# Side-chain changes in an antibody Fv modelled against a poly(A) polymerase

The target is a poly(A) polymerase from Lachnospiraceae, possibly a single domain of it.

Target sequence: MRIKANINVINFLRQVQKCRGEVLFETSEGDRIALKSTLSQYIFCTIARQPDLLQSCTIRFAQKNDKIFLKDFLYSDPNSSK

Starting Fv: VH: QVQLQESGPGLVKPSETLSLTCTVSGFSGGIATRHWVRQAPGKGLEWLGVIIDPDIIPYNTPFTSRLTISVDTSKNQFSLKLSSVTAADTAVYYCARITISRNAHWGQGTLVTVSS VL: EIVLTQSPDFQSVTPKEKVTITCRASQSVNKELHWYQQKPDQSPKLLIKHATERASGIPSRFSGSGSGTDFTLTINSLEAEDAATYYCQQDFGLPATFGQGTKLEIK

All structures and judgements of binding below come from computation, and none has been measured experimentally.

## Round 1: H:I100→F + L:H50→E + L:F92→N

The combination H:I100→F + L:H50→E + L:F92→N ranks far lower than the starting Fv, which remains the working design. (H: and L: mark the binder's heavy and light chains, each numbered sequentially; target residues have no prefix.) Originally, H:I100 in CDR-H3 rests against D31, I33 and I43. L:F92 in CDR-L3 lies on K36 and S37 and shares a backbone hydrogen bond with T38, while L:H50 in CDR-L2 makes no lasting contact. The variant cannot be placed reliably on the target, so the responsible change is unknown.

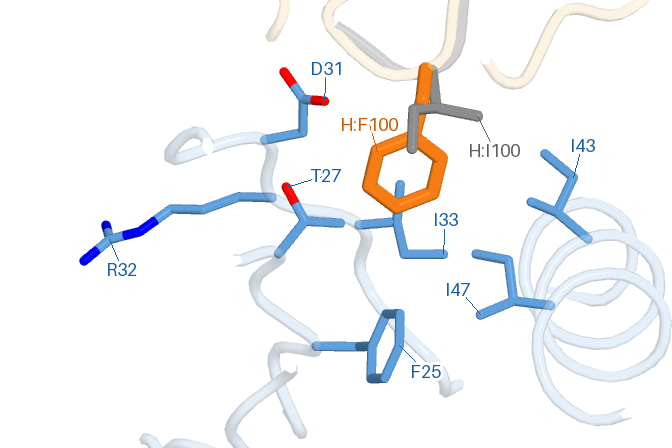
H:I100→F is shown with target D31, I33 and I43, the old side chain in gray, the new one in orange and target residues in blue. Each close-up shows one of several predicted models, with close polar atoms joined by dashes; a bond that most other predictions lack is treated as absent in the text.

## Round 2: H:S101→T + L:L94→I

Together, H:S101→T + L:L94→I are predicted to be strongly deleterious and are discarded. In the working design, H:S101 in CDR-H3 touches D31, and L:L94 in CDR-L3 meets the helical residues T38 and Y42. Both replacements branch at the β-carbon, which could crowd the loop backbones, but there is no dependable model of the variant complex to support this.

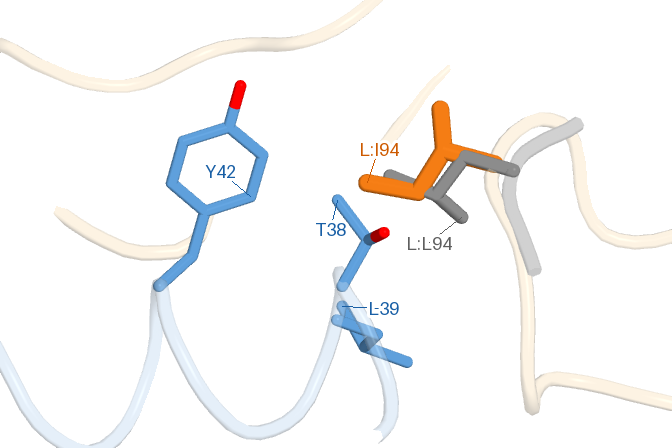
L:L94→I is shown beside target T38, L39 and Y42.

## Round 3: L:D91→E + L:L94→Y

With L:D91→E + L:L94→Y, the Fv ranks far lower, and neither change is kept. These CDR-L3 positions lie against the target helix, L:D91 at L39 and L:L94 at T38 and Y42. Enlarging both may overfill the space, although the variant's position is too uncertain to tell.

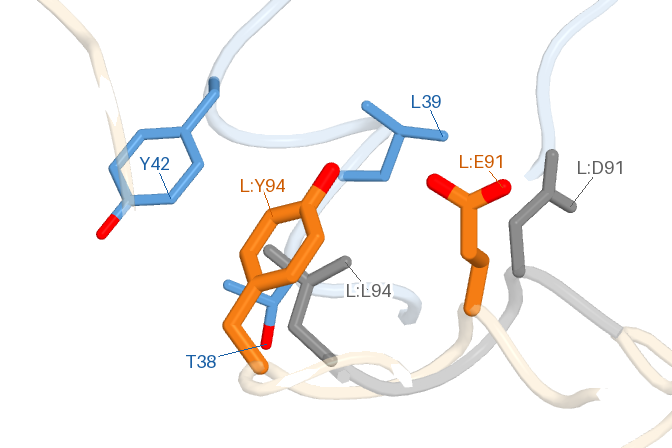
L:D91→E + L:L94→Y are drawn with target T38, L39 and Y42.

## Round 4: H:I100→L + H:N103→E

The CDR-H3 pair H:I100→L + H:N103→E ranks higher and enters the working design. Leucine meets D31, I33 and I43 just as isoleucine does, and position H:103 has no persistent partner before or after. Leucine's more distant branch point might fit this largely hydrophobic patch better, but the contacts neither explain the gain nor assign it to one change.

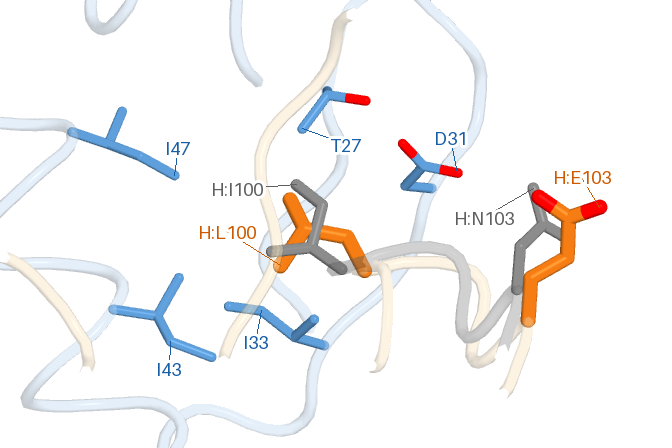
H:I100→L + H:N103→E appear with target D31, I33 and I43.

## Round 5: H:I56→D

H:I56→D in CDR-H2 is predicted to be neutral and is not adopted. Aspartate gives up the isoleucine's contact with Y42, which H:Y59 now reaches, and H:V50 takes over from H:I52 at L39. Neighbouring residues therefore seem able to compensate for the lost hydrophobic side chain.

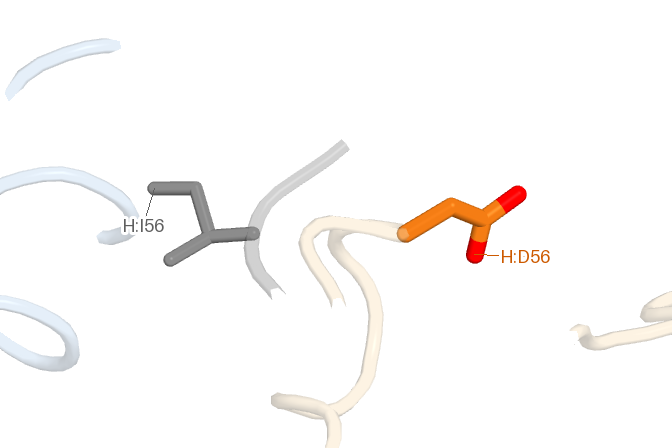
H:I56→D is shown with no target residue near enough to be drawn.

## Round 6: H:I52→V

The change H:I52→V is predicted to be beneficial and is carried forward. The shorter CDR-H2 side chain keeps Y42 and I43 but releases L39, while the adjacent H:D53 gains a hydrogen bond to T46. Removing a methyl group plausibly lets the loop settle better against the helix while preserving its hydrophobic character.

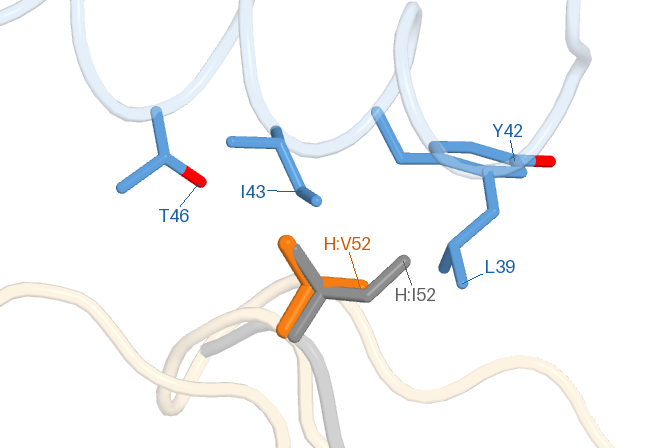
H:I52→V is shown among target L39, Y42, I43 and T46.

## Round 7: L:G93→Q

L:G93→Q leaves the ranking essentially unchanged, so glycine stays. Either residue only grazes T38. Although its CDR-L3 neighbours both engage the target, a side chain here apparently finds little to interact with.

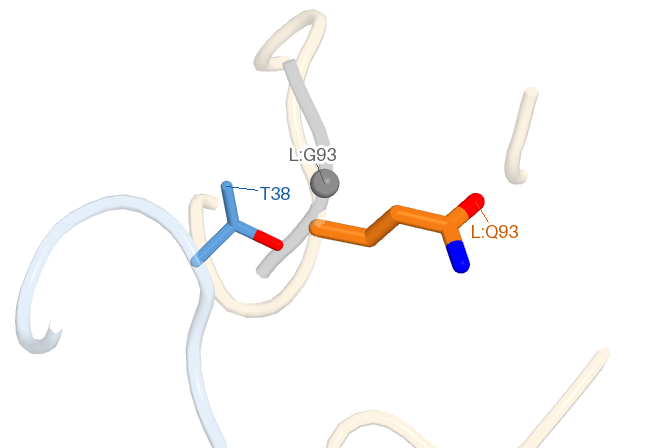
L:G93→Q is drawn next to target T38.

## Round 8: H:D53→T

The H:D53→T variant ranks lower and is set aside. The CDR-H2 aspartate lies against T46, hydrogen-bonds to it and forms a salt bridge with R49. Threonine still touches T46 but makes neither polar interaction, and elsewhere L:D91 loses contact with L39. The carboxylate probably matters because it can both accept a hydrogen bond and complement the arginine's positive charge.

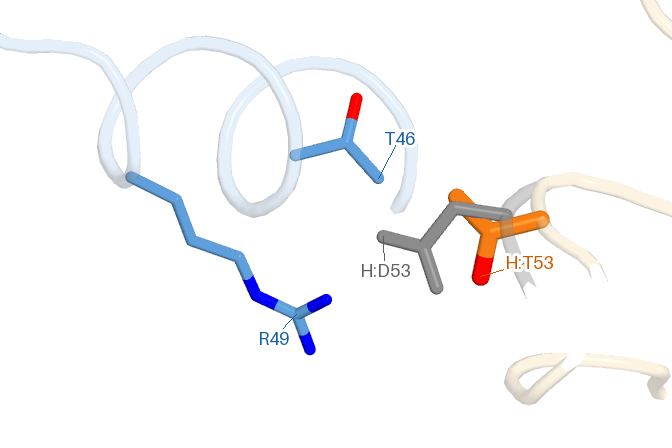
H:D53→T appears with target T46 and R49.

## Round 9: L:F92→M

A neutral effect is predicted for L:F92→M, and phenylalanine is retained. Methionine covers the same loop residues, K36 and S37, and preserves the backbone hydrogen bonding to T38; H:V50 also picks up L39. The aromatic ring appears dispensable, perhaps because main-chain bonds and a sizeable nonpolar side chain are enough to hold this part of CDR-L3.

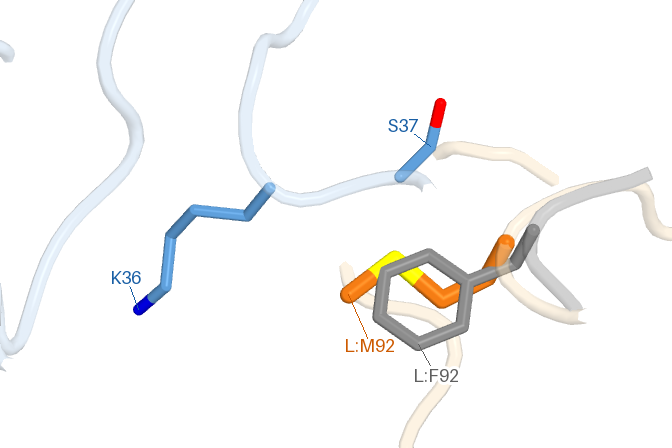
L:F92→M is shown beside target K36 and S37.

## Round 10: H:D53→N + H:I56→L + L:L94→I

Combining H:D53→N + H:I56→L + L:L94→I is predicted to be deleterious, and the working design stands. Asparagine keeps the contact and hydrogen bond with T46 but, being uncharged, loses the salt bridge to R49. H:L56 still meets Y42, and L:I94 adds L39 to T38 and Y42. As in round 8, the missing charge is the likeliest cause, though it is not isolated here.

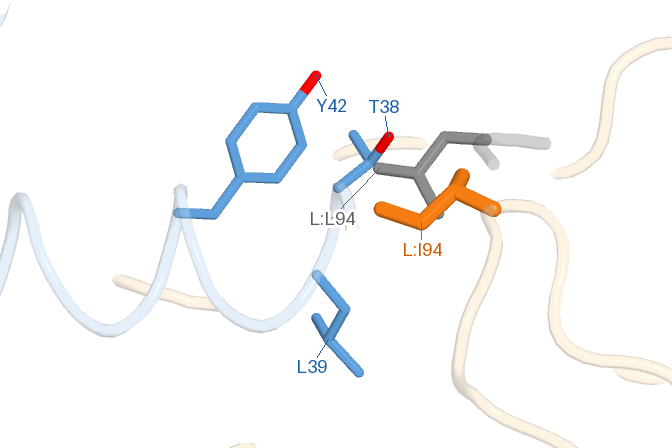
L:L94→I is drawn with target T38, L39 and Y42.

## Round 11: H:I31→N

H:I31→N in CDR-H1 ranks lower and is dropped. Isoleucine leans on the helical residue I47, whereas asparagine finds no stable partner, and the hydrogen bond from H:D53 to T46 also disappears. A polar amide is a poor match for an aliphatic surface, and losing this contact may loosen the neighbouring loop too.

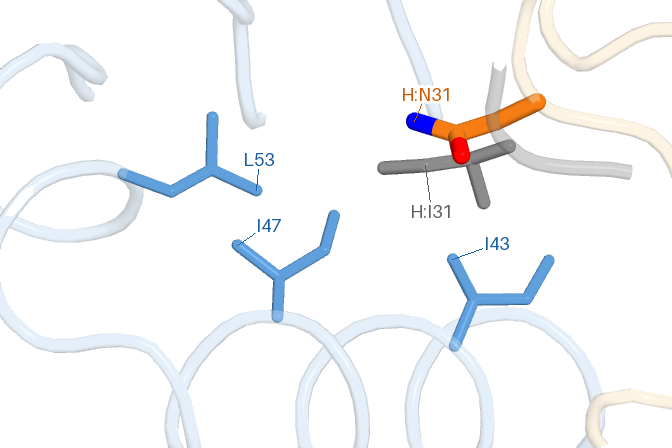
H:I31→N appears with target I43, I47 and L53.

## Round 12: L:L94→S

With L:L94→S, the Fv ranks about level with the working design, which keeps leucine. Serine maintains contact with T38 but no longer reaches Y42. That so small a residue is tolerated suggests that leucine gains little from touching the tyrosine ring.

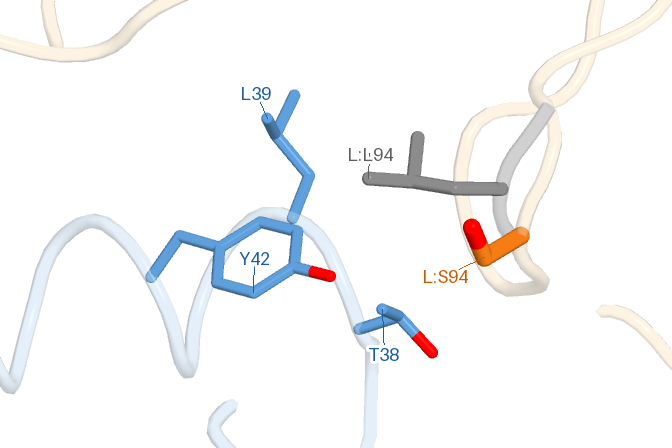
L:L94→S is shown with target T38, L39 and Y42.

## Round 13: L:G93→H

L:G93→H is predicted to be neutral and is not taken forward. Histidine, like glycine, merely brushes T38, which supports a peripheral role for this side chain. The hydrogen bond between H:D53 and T46 is lost without evident cost, so its loss alone is unlikely to explain rounds 8 and 11.

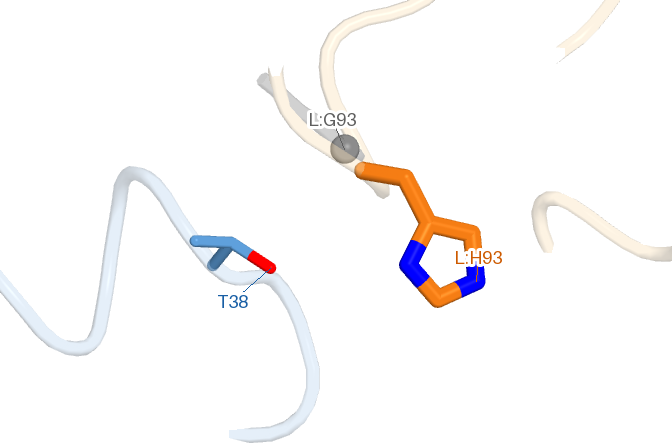
L:G93→H is drawn beside target T38.

## Round 14: H:V52→D + H:L100→S + L:E32→K

The set H:V52→D + H:L100→S + L:E32→K ranks far lower and is rejected. In the working design, H:V52 sits against Y42 and I43, H:L100 meets D31, I33 and I43, and L:E32 in CDR-L1 lies near the similarly charged E22. Lysine could relieve that repulsion, but placing polar groups against the hydrophobic surface around I43 may cost much more. No trustworthy arrangement of the complex emerges, so this remains conjecture.

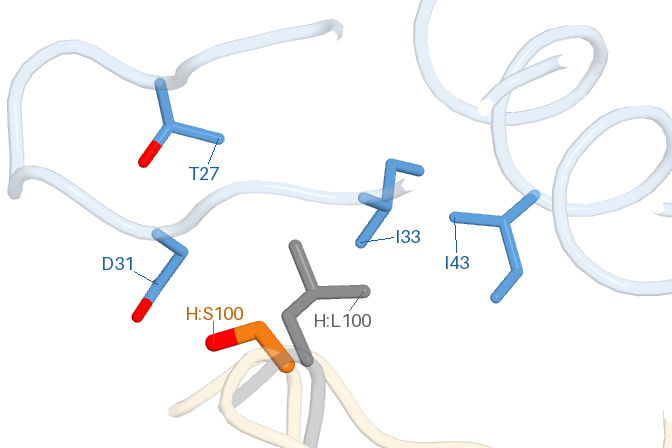
H:L100→S appears with target T27, D31, I33 and I43.

## Round 15: H:V52→N + H:I56→W + H:S101→N

A deleterious effect is predicted for H:V52→N + H:I56→W + H:S101→N, and none is kept. H:N52 touches Y42 and hydrogen-bonds to its backbone but loses I43. H:W56 leaves Y42 without finding another partner, and position H:101 only skims D31 before and after.

Elsewhere, H:D53 loses its bonds to T46 and R49 and H:P58 parts from Y42, while H:I31 gains L53 and H:Y59 gains Y42. The pattern suggests a displaced CDR-H2, with new contacts that do not repay the losses.

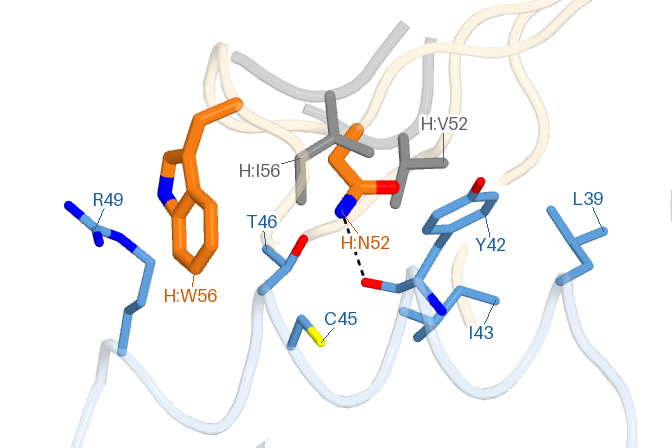
H:V52→N + H:I56→W are shown with target Y42, I43, T46 and R49.

## Round 16: H:I56→D + H:P58→I + L:D91→M

H:I56→D + H:P58→I + L:D91→M are predicted to be strongly deleterious, leaving the working design as it is. Beforehand, H:I56 and H:P58 both contact Y42, and L:D91 contacts L39; the variant's own contacts cannot be determined reliably. Because H:I56→D alone is neutral in the earlier background of round 5, suspicion falls on the other changes or on their combination.

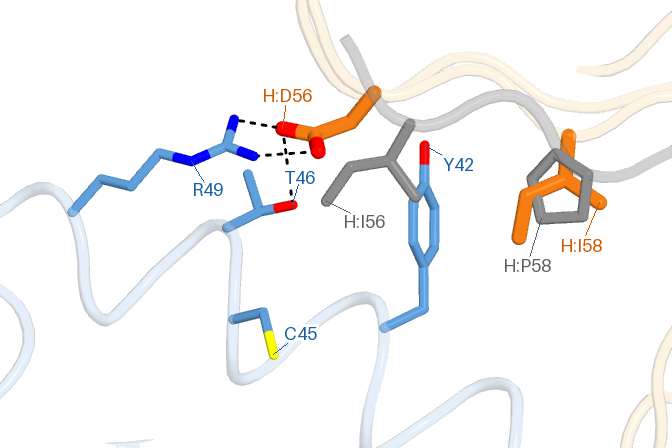
H:I56→D + H:P58→I are drawn with target Y42, C45, T46 and R49.

## Round 17: H:T33→S + H:P58→S + L:N30→R

With H:T33→S + H:P58→S + L:N30→R, the Fv ranks higher and becomes the working design. L:N30 in CDR-L1, hydrogen-bonded to E22 in the starting model, by now only brushes K36. Arginine forms a salt bridge with E22, hydrogen-bonds to the backbone of R20 and lies along K36 despite their shared positive charge.

In CDR-H1, H:S33 trades threonine's contact with I43 for a marginal one with L39, while H:S58 in CDR-H2 keeps proline's contact with Y42. The arginine's reach into the target loops is an attractive explanation, but no variant separates it from the serines.

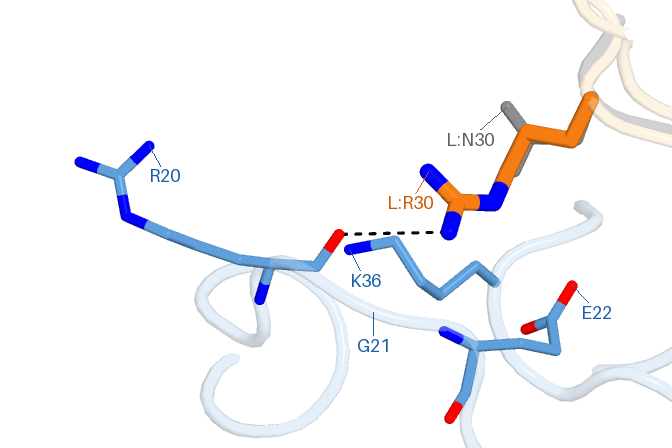
L:N30→R appears with target R20, G21, E22 and K36.

## Round 18: L:L94→F

The change L:L94→F is predicted to be beneficial and is adopted. Phenylalanine meets T38, L39 and Y42, as leucine does at this stage. Around it, L:D91 gains a main-chain hydrogen bond with the backbone of L39, L:E32 reaches S37, and H:I31 reaches I43. Since serine and leucine rank alike, the gain may reflect the particular fit of a flat ring against the helix, seating the whole Fv better.

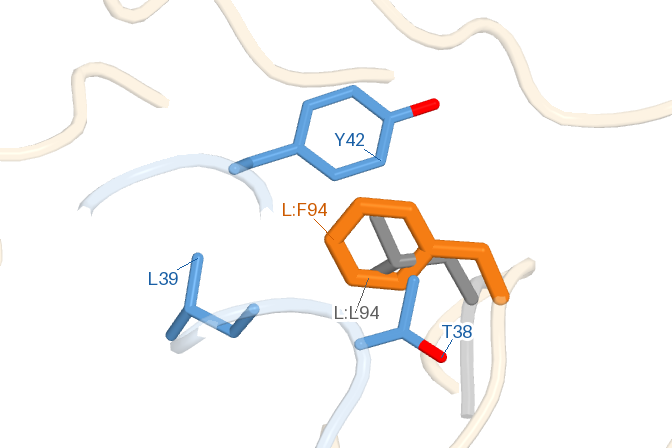
L:L94→F is shown beside target T38, L39 and Y42.

## The resulting Fv

The best design overall carries H:T33→S + H:I52→V + H:P58→S + H:I100→L + H:N103→E + L:N30→R + L:L94→F and ranks far higher than the starting Fv.

Final Fv: VH: QVQLQESGPGLVKPSETLSLTCTVSGFSGGIASRHWVRQAPGKGLEWLGVIVDPDIISYNTPFTSRLTISVDTSKNQFSLKLSSVTAADTAVYYCARITLSREAHWGQGTLVTVSS VL: EIVLTQSPDFQSVTPKEKVTITCRASQSVRKELHWYQQKPDQSPKLLIKHATERASGIPSRFSGSGSGTDFTLTINSLEAEDAATYYCQQDFGFPATFGQGTKLEIK

Its interface is predicted with confidence. H:D55 joins H:D53 in pairing with R49, and H:I56 extends across Y42, C45, T46 and R49. Some earlier contacts do not recur in this model: H:L100 retains only D31, and L:R30 only K36, which argues for caution about the salt bridge to E22.

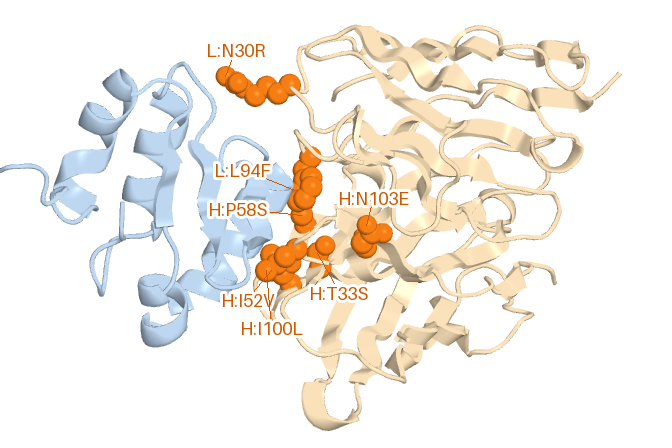
The whole final complex is shown with the target in pale blue, the binder in pale orange and side chains that differ from the start as orange spheres.

## What the predictions favor against this target

The predictions favor well-fitted hydrophobic cover of the helical surface from T38 to I47. This comes from an aliphatic residue at H:31, a compact valine at H:52 and phenylalanine at L:94. Beside that surface they favor negative charge facing R49, particularly aspartate at H:53, since both variants that remove it rank lower.

At the other end of the helix, L:D91 and L:F92 supply backbone hydrogen bonds to L39 and T38, with methionine an acceptable alternative at L:92. Leucine at H:100, arginine at L:30 and serines at H:33 and H:58 belong to higher-ranking designs, but are supported only in combination. L:93 tolerates glutamine or histidine, and H:56 tolerates aspartate as a lone change, without predicted gain.

The clearest things to avoid are neutralizing H:53 and placing a polar residue such as asparagine at H:31. Polar residues at H:52, serine or phenylalanine at H:100, and longer side chains at L:91 also warrant caution, although each appears only alongside other changes in lower-ranking variants.